Biochemist: The target is the plasmid maintenance system antidote protein VapI from Micrococcales, and the binder is a nanobody. The site is awkward: greasy helix side chains sit beside acids and histidines, so a binder must bury oily surface while also answering charge. What are the two sequences, numbered sequentially from the first residue shown?

Target: MPNRNGSTLLDRTVAGEVRAEIARHRDVSVSHIAEALDIRRATLSARLNGHVPFSPSLLSDVAQLLGTSASALTARAEALIANSDRASA

Starting nanobody: EVQLVESGGGLVQTGDSLRLSCAASGSAFYGWQMAWFRQAPGKQRELVARVEFIGGTDYADFAKVRFTISRDTAKQTVYLQMSSLRPEDTAVYYCAVIKRNSSYWGQGTQVTVSS

Predicted starting complex, target first:
Amino acid sequence: MPNRNGSTLLDRTVAGEVRAEIARHRDVSVSHIAEALDIRRATLSARLNGHVPFSPSLLSDVAQLLGTSASALTARAEALIANSDRASA
Amino acid sequence: EVQLVESGGGLVQTGDSLRLSCAASGSAFYGWQMAWFRQAPGKQRELVARVEFIGGTDYADFAKVRFTISRDTAKQTVYLQMSSLRPEDTAVYYCAVIKRNSSYWGQGTQVTVSS
Repeated sequence: MPNRNGSTLLDRTVAGEVRAEIARHRDVSVSHIAEALDIRRATLSARLNGHVPFSPSLLSDVAQLLGTSASALTARAEALIANSDRASA
Repeated sequence: EVQLVESGGGLVQTGDSLRLSCAASGSAFYGWQMAWFRQAPGKQRELVARVEFIGGTDYADFAKVRFTISRDTAKQTVYLQMSSLRPEDTAVYYCAVIKRNSSYWGQGTQVTVSS
């Protein structure tokens, strides 16, 4: 179930992986991504900060710009959650 | 809104090199792709080279060996380094910034290569 602003743990973990991917590209900012996608910076920031979940299409667009895929970022997020569960078992 | 200004064109001789520049005026430009196109008299506009948002590049077959696209994100400028120029490279060269739902084009810069 979502807890804050409709975001679940997976949604917030995906947002974290997107932030990490942006950080790998020193010359790329949130403003640059929003510009390339013809969307408002605030729209993108709300997803990156975990206030609103990424839609599948927005996640795909952002991932594609960054040279990866929504499926790769989601898989990274799921692996992080699964590893955390194993560590506590 | 993005305004693009090309520069660096001119009249050169076969075998010469030129560097074309394309700079944004007034605001940042970032696109899904940034590209150079060219149009010779009586021909259709054709892709020369493009660079993706994070720097992957792609070239038309005629350009793969002789031309290099590059980008300086701090200066918001895209370059086309052309070497071993030939008379068939004579064209107006256009810079483009291609976004998800829109595209922006410069007015072009003339490159003329004499034999």

Structural biologist: In the starting model, Phe53 and Ile54 of CDR2 cover the greasy part: Phe53 lies against the target's Val28, His32, Ile33, Ala36 and Leu65, and Ile54 against His25 and Leu66. Trp32 of CDR1 covers Leu37, Asp61, Gln64 and Leu65, while CDR3 works along Glu35, Ala36 and Asp38. All of this is computed, not measured: a structure prediction model proposes each complex, and its score for the interface decides whether a replacement counts as better or worse. Only a better design becomes the running best.

Biochemist: Trial 1 is in CDR3: arginine 100 to glutamate, with serine 102 to asparagine. What happens?

Structural biologist: The pair is a far poorer predicted binder. Arg100 had a salt bridge with the target's Asp61, and Ser102 a hydrogen bond to Asp38. The variant has no reliable pose, so its contacts can't be read. Glutamate facing Asp61 would probably repel it, but the two replacements aren't separated.

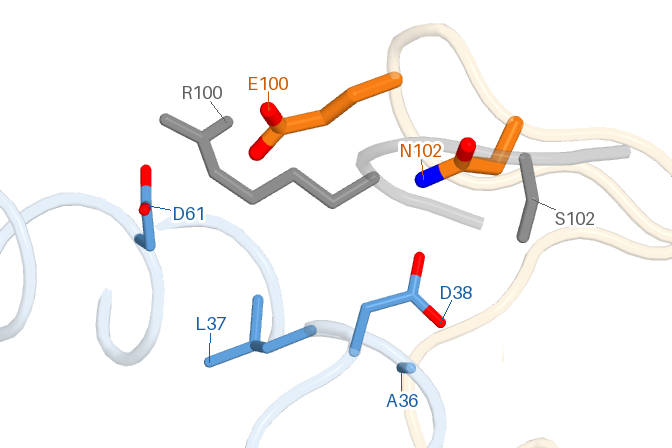
Arginine 100 to glutamate and serine 102 to asparagine, laid onto the earlier pose near Ala36, Leu37, Asp38 and Asp61; old side chains gray, new ones orange, target residues blue. Only one of the repeated predictions is pictured each time, with dashes for its possible hydrogen bonds; the text counts only contacts that most of the models share.

Biochemist: Trial 2 stays in CDR3: lysine 99 to glutamate and serine 102 to aspartate.

Structural biologist: Predicted affinity is far lower. Lys99's side chain had bonded to the backbone of the target's Glu35 and lain against Asp38. Two new acids beside those acids likely add repulsion, though the model offers no dependable pose and the pair can't be split.

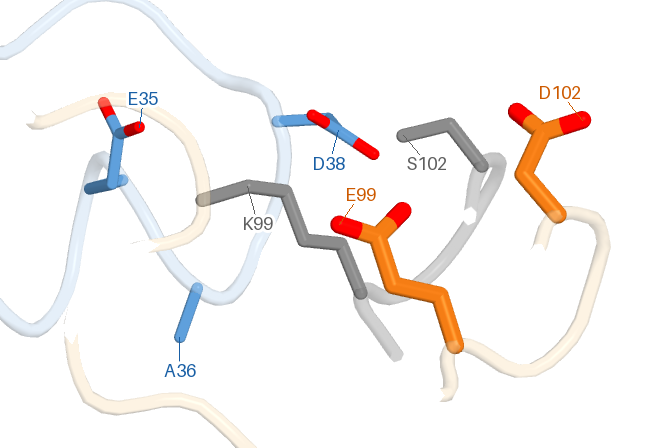
Lysine 99 to glutamate and serine 102 to aspartate, laid onto the earlier pose near Glu35, Ala36 and Asp38.

Biochemist: Trial 3 moves to CDR2, with phenylalanine 53 to tyrosine alone. That adds one hydroxyl to the ring.

Structural biologist: It ranks worse. Phe53 touched five target residues; Tyr53 keeps only Val28 and Leu65. Lys99 also loses its bond to Glu35's backbone, and Arg100 its packing on Asp61. The polar hydroxyl probably suits this oily patch poorly.

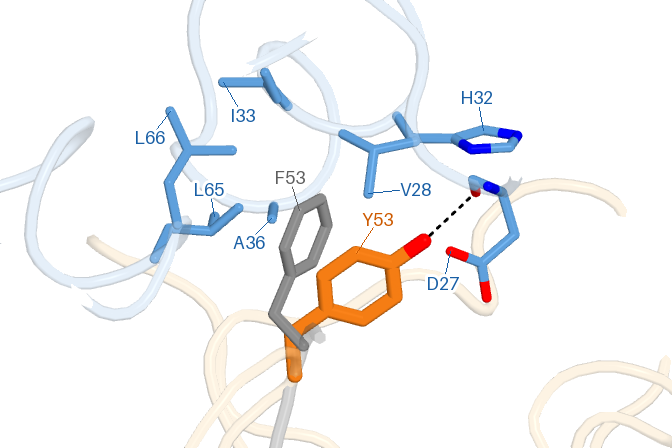
Phenylalanine 53 to tyrosine, near Asp27, Val28, His32, Ile33, Ala36, Leu65 and Leu66.

Biochemist: Trial 4 tries phenylalanine 53 to methionine, which is flexible but still greasy.

Structural biologist: Predicted binding is essentially unchanged, so Phe53 stays. Met53 holds Val28, His32 and Ile33 but gives up Ala36 and Leu65. Elsewhere, the nanobody's Ala28 picks up Glu35 while Lys99 loses its bond there. Staying hydrophobic seems to be what keeps methionine level.

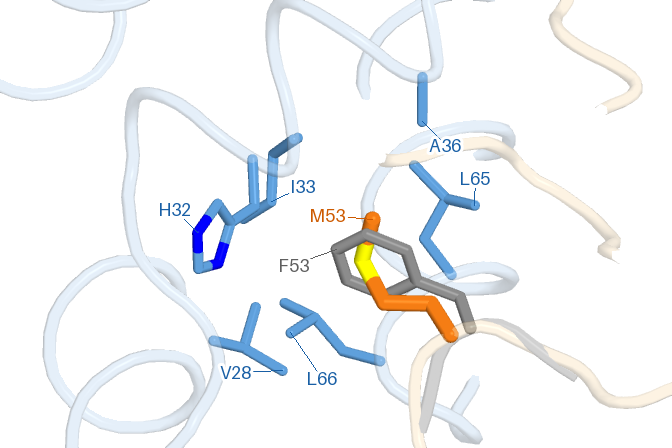
Phenylalanine 53 to methionine, near Val28, His32, Ile33, Ala36, Leu65 and Leu66.

Biochemist: Trial 5 pairs glycine 31 to leucine, in CDR1, with lysine 99 to asparagine, in CDR3.

Structural biologist: This is a poorer predicted binder. Residue 31 makes only marginal contact with the target's Ala36 before and after. Asn99 loses both the Glu35 bond and the Asp38 packing, and the bonds from Arg100 to Ala36 and from Ser102 to Asp38 vanish too. Asparagine is shorter than lysine and uncharged, which may explain part of it.

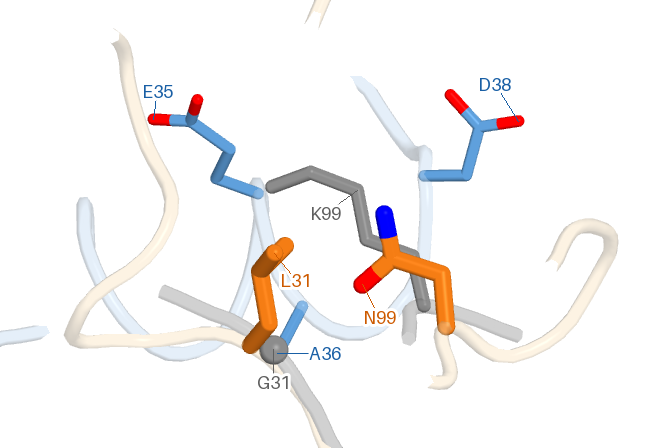
Lysine 99 to asparagine and glycine 31 to leucine, near Glu35, Ala36 and Asp38.

Biochemist: Trial 6 introduces two aromatics: glycine 31 to phenylalanine and arginine 100 to phenylalanine.

Structural biologist: Predicted binding is drastically reduced, with no trustworthy pose. Phenylalanine can't replace Arg100's salt bridge to Asp61, but adding bulk at 31 could be just as much to blame.

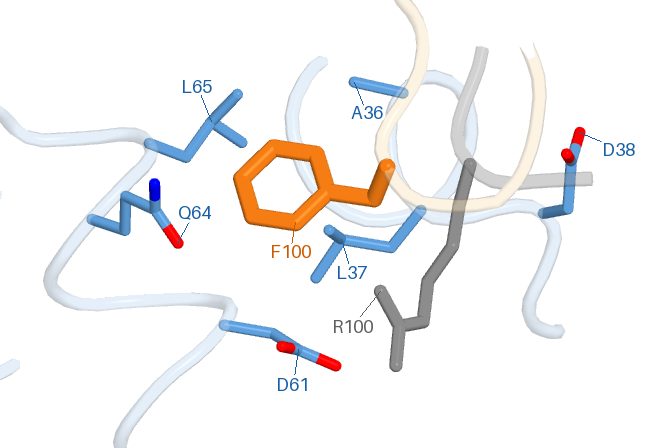
Arginine 100 to phenylalanine, near Ala36, Leu37, Asp38, Asp61, Gln64 and Leu65.

Biochemist: Trial 7 combines glycine 31 to tyrosine with isoleucine 54 to glutamate in CDR2.

Structural biologist: It is predicted to bind far worse. Ile54 had sat against the target's His25 and Leu66. A charged glutamate is a poor match for Leu66, a plausible reason, but the pose is unreliable and Tyr31 came along with it.

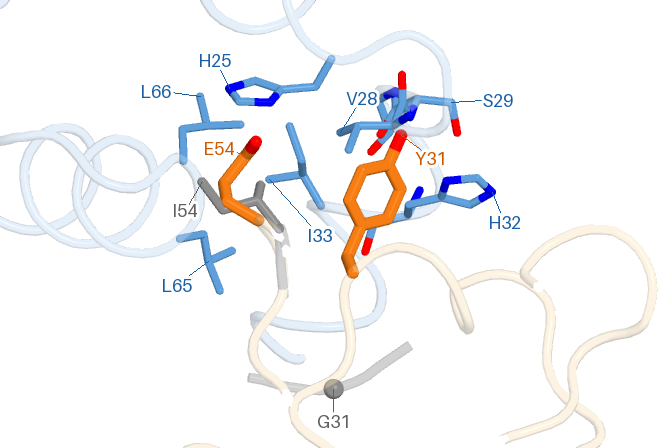
Isoleucine 54 to glutamate and glycine 31 to tyrosine, laid onto the earlier pose near His25, Val28, Ser29, Val30, His32, Ile33, Leu65 and Leu66.

Biochemist: Trial 8 returns to phenylalanine 53 to tyrosine, now with arginine 100 to asparagine.

Structural biologist: The double replacement ranks far worse. Tyrosine 53 alone was merely worse, so the company of Asn100 appears to deepen the loss. With no settled pose, the contacts don't say how.

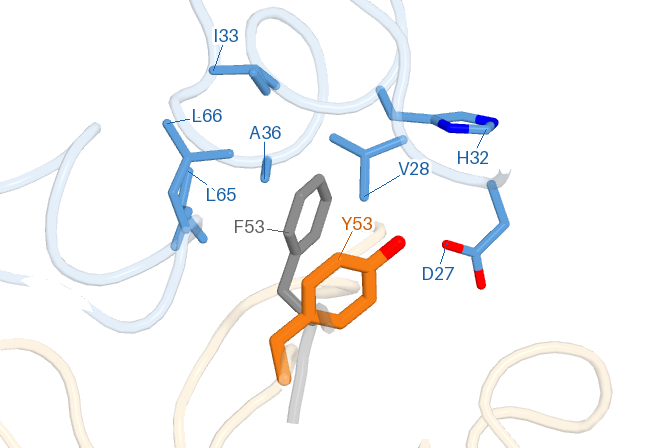
Phenylalanine 53 to tyrosine, near Asp27, Val28, His32, Ile33, Ala36, Leu65 and Leu66.

Biochemist: Trial 9 changes two aromatics: tyrosine 30 to asparagine in CDR1 and phenylalanine 53 to lysine in CDR2.

Structural biologist: Predicted affinity drops a long way. Tyr30 had bonded to His32 and packed on it and Glu35. Putting lysine's charge in Phe53's greasy setting is probably costly, but losing Tyr30 may matter as well, and no confident model separates them.

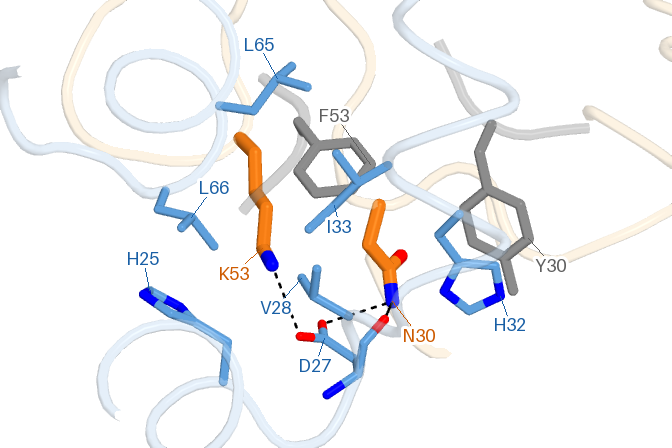
Phenylalanine 53 to lysine and tyrosine 30 to asparagine, near His25, Asp27, Val28, His32, Ile33, Leu65 and Leu66.

Biochemist: Trial 10 alters both CDR2 contacts: phenylalanine 53 to threonine and isoleucine 54 to leucine.

Structural biologist: This pair is a far poorer predicted binder. Threonine is smaller and more polar than phenylalanine, so it likely leaves oily surface uncovered. Leucine is much closer to isoleucine, yet its own effect remains untested, and the pose is uncertain.

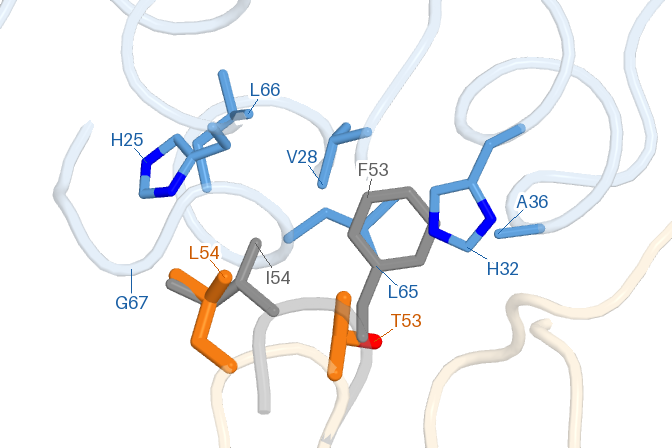
Isoleucine 54 to leucine and phenylalanine 53 to threonine, near His25, Val28, His32, Ala36, Leu65, Leu66 and Gly67.

Biochemist: Trial 11 is lysine 99 to isoleucine with serine 102 to asparagine.

Structural biologist: It ranks worse. Ile99 still packs on Ala36 and Asp38 but can't make the side-chain bond to Glu35's backbone. Asn102 has no lasting target contact, whereas Ser102 bonded to Asp38. Lost polar contacts at both positions fit the result, without dividing the blame.

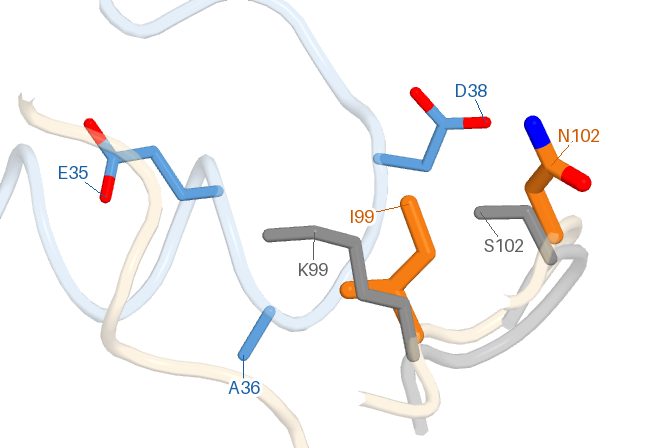
Lysine 99 to isoleucine and serine 102 to asparagine, near Glu35, Ala36 and Asp38.

Biochemist: Trial 12 is arginine 100 to threonine alone, which removes the charge facing Asp61.

Structural biologist: Predicted affinity is higher, and Thr100 enters the running best. The salt bridge and packing on Asp61 go, but the backbone bond to Ala36 and the packing on Leu37 remain, and Asn101 now packs on Asp38. The salt bridge is evidently dispensable in the model; the contacts don't show why losing it helps.

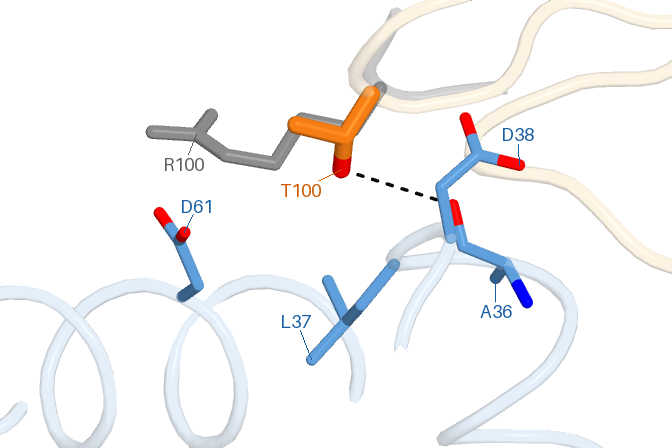
Arginine 100 to threonine, near Ala36, Leu37, Asp38 and Asp61.

Biochemist: Trial 13 builds on that with asparagine 101 to aspartate.

Structural biologist: Predicted binding is severely reduced. Asn101 packs on the target's Asp38, and its backbone bonds there. An added negative charge probably repels that aspartate, though the variant's pose is too uncertain to confirm it.

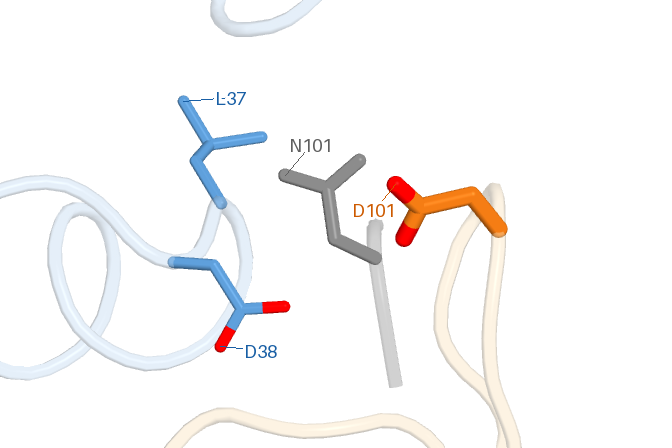
Asparagine 101 to aspartate, laid onto the earlier pose near Leu37 and Asp38.

Biochemist: Trial 14 strips a side chain away: lysine 99 to glycine.

Structural biologist: It is predicted to bind far worse. In the running best Lys99 packs on Asp38, and glycine has no side chain to do so. This time the replacement stands alone, so the loss belongs to position 99, even without a clear pose.

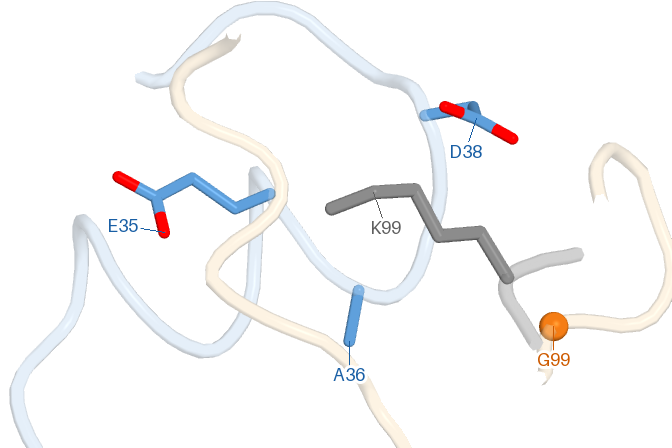
Lysine 99 to glycine, laid onto the earlier pose near Glu35, Ala36 and Asp38.

Biochemist: Trial 15 joins glycine 31 to lysine with serine 102 to alanine.

Structural biologist: The result ranks far worse. Alanine lacks the hydroxyl that lets Ser102's side chain bond to Asp38, a likely cost. Lys31 may contribute too, and no firm pose exists to judge by.

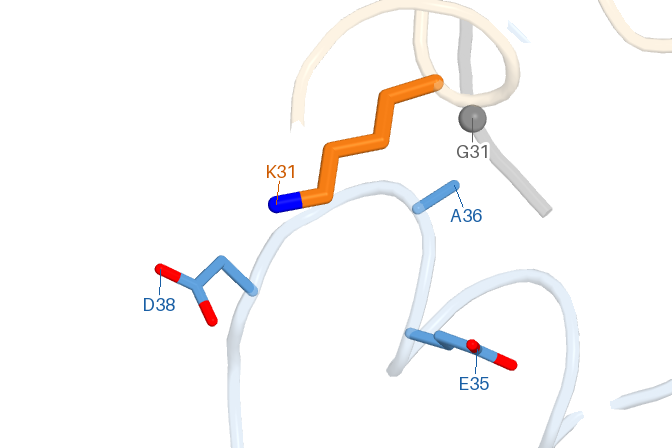
Glycine 31 to lysine, near Glu35, Ala36 and Asp38.

Biochemist: Trial 16 is tyrosine 30 to threonine, trading an aromatic ring for a small polar side chain.

Structural biologist: This is a far poorer predicted binder, despite a respectable contact list. Thr30 still touches His32 and Glu35, and adds hydrogen bonds to Glu35 and Ala36; Asn101 loses its packing on Asp38. The missing aromatic surface may be what counts, but the contacts alone don't account for so large a drop.

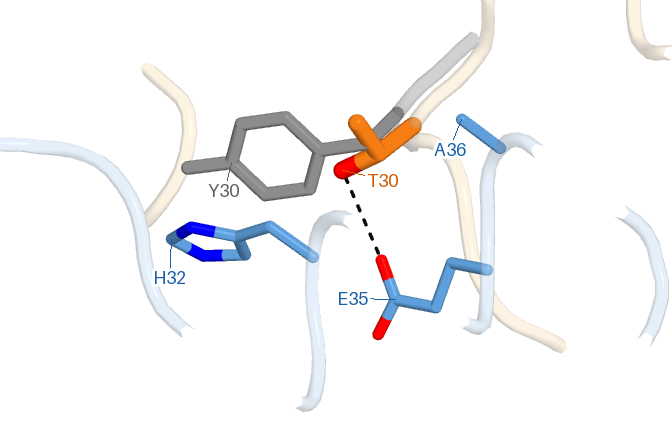
Tyrosine 30 to threonine, near His32, Glu35 and Ala36.

Biochemist: Trial 17 pairs glutamate 52 to asparagine in CDR2 with lysine 99 to arginine in CDR3.

Structural biologist: The pair is predicted to bind better, and both replacements carry forward. Arg99 bonds to Glu35's backbone and packs on Glu35, Ala36 and Asp38, where Lys99 reached only Asp38. Tyr30 gives up Glu35. Residue 52 has no steady contact either way, so arginine's charge and reach look like the likelier source, but Asn52's share is unknown.

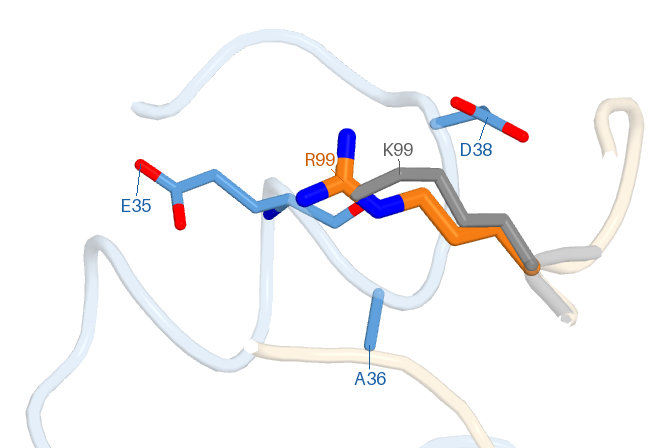
Lysine 99 to arginine, near Glu35, Ala36 and Asp38.

Biochemist: Trial 18 puts the charge back, threonine 100 to arginine, together with asparagine 101 to serine.

Structural biologist: Predicted affinity is lower. Arg100 regains the Asp61 salt bridge and adds a bond to Leu37's backbone, while Ser101 makes a side-chain bond to Asp38 but loses its packing there. More polar contacts, yet a worse rank: the contact list doesn't explain it.

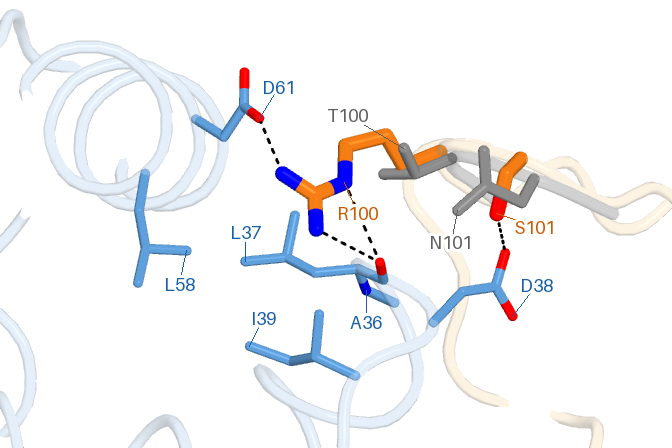
Threonine 100 to arginine and asparagine 101 to serine, near Ala36, Leu37, Asp38, Ile39, Leu58 and Asp61.

Biochemist: Trial 19 is in CDR1: serine 27 to glycine and tyrosine 30 to tryptophan.

Structural biologist: Predicted binding is improved, so Gly27 and Trp30 join the running best. Trp30 packs on Asp27 as well as His32 and bonds to His32. Residue 27 barely meets Glu35 before or after. Tryptophan's larger aromatic surface is a reasonable explanation, though glycine's part isn't isolated.

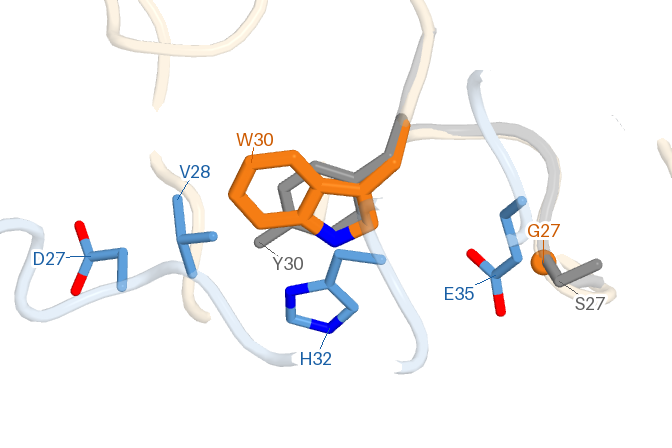
Tyrosine 30 to tryptophan and serine 27 to glycine, near Asp27, Val28, His32 and Glu35.

Biochemist: Which design is the overall best?

Structural biologist: The one from trial 19, which ranks far better than the start. It carries Gly27, Trp30, Asn52, Arg99 and Thr100. Its modelled interface also shows Arg99 in a salt bridge with Glu35 and framework Thr73 bonded to Asp27.

Final nanobody: EVQLVESGGGLVQTGDSLRLSCAASGGAFWGWQMAWFRQAPGKQRELVARVNFIGGTDYADFAKVRFTISRDTAKQTVYLQMSSLRPEDTAVYYCAVIRTNSSYWGQGTQVTVSS

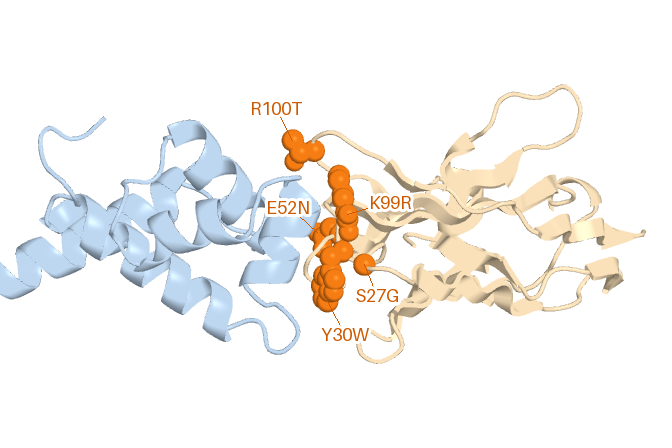
The whole final complex, target pale blue and nanobody pale orange, with side chains that differ from the start as orange spheres.

Biochemist: What, then, does this target want from a binder?

Structural biologist: The predictions favor a hydrophobic side chain at 53, against Val28, Ile33 and their neighbors: phenylalanine and methionine rank level, tyrosine loses, and lysine and threonine fail in pairs. Isoleucine 54 and Trp32 extend that greasy contact, but 32 is never varied and 54 only in pairs. Position 30 favors a broad aromatic by His32. Position 99 favors a long, positively charged side chain near Glu35 and Asp38, with arginine the best seen.

Biochemist: And the rest of CDR3?

Structural biologist: At 100, threonine outranks arginine in the direct swap, so a salt bridge to Asp61 isn't needed; glutamate, phenylalanine and asparagine there fail only alongside other changes. Keep Asn101, and avoid aspartate there. Keeping Ser102 is prudent, since every pair that changes it loses, as does every pair that enlarges Gly31, but neither is tested alone. Above all, avoid new acids facing this target's acids, and don't judge a design by counting its polar contacts.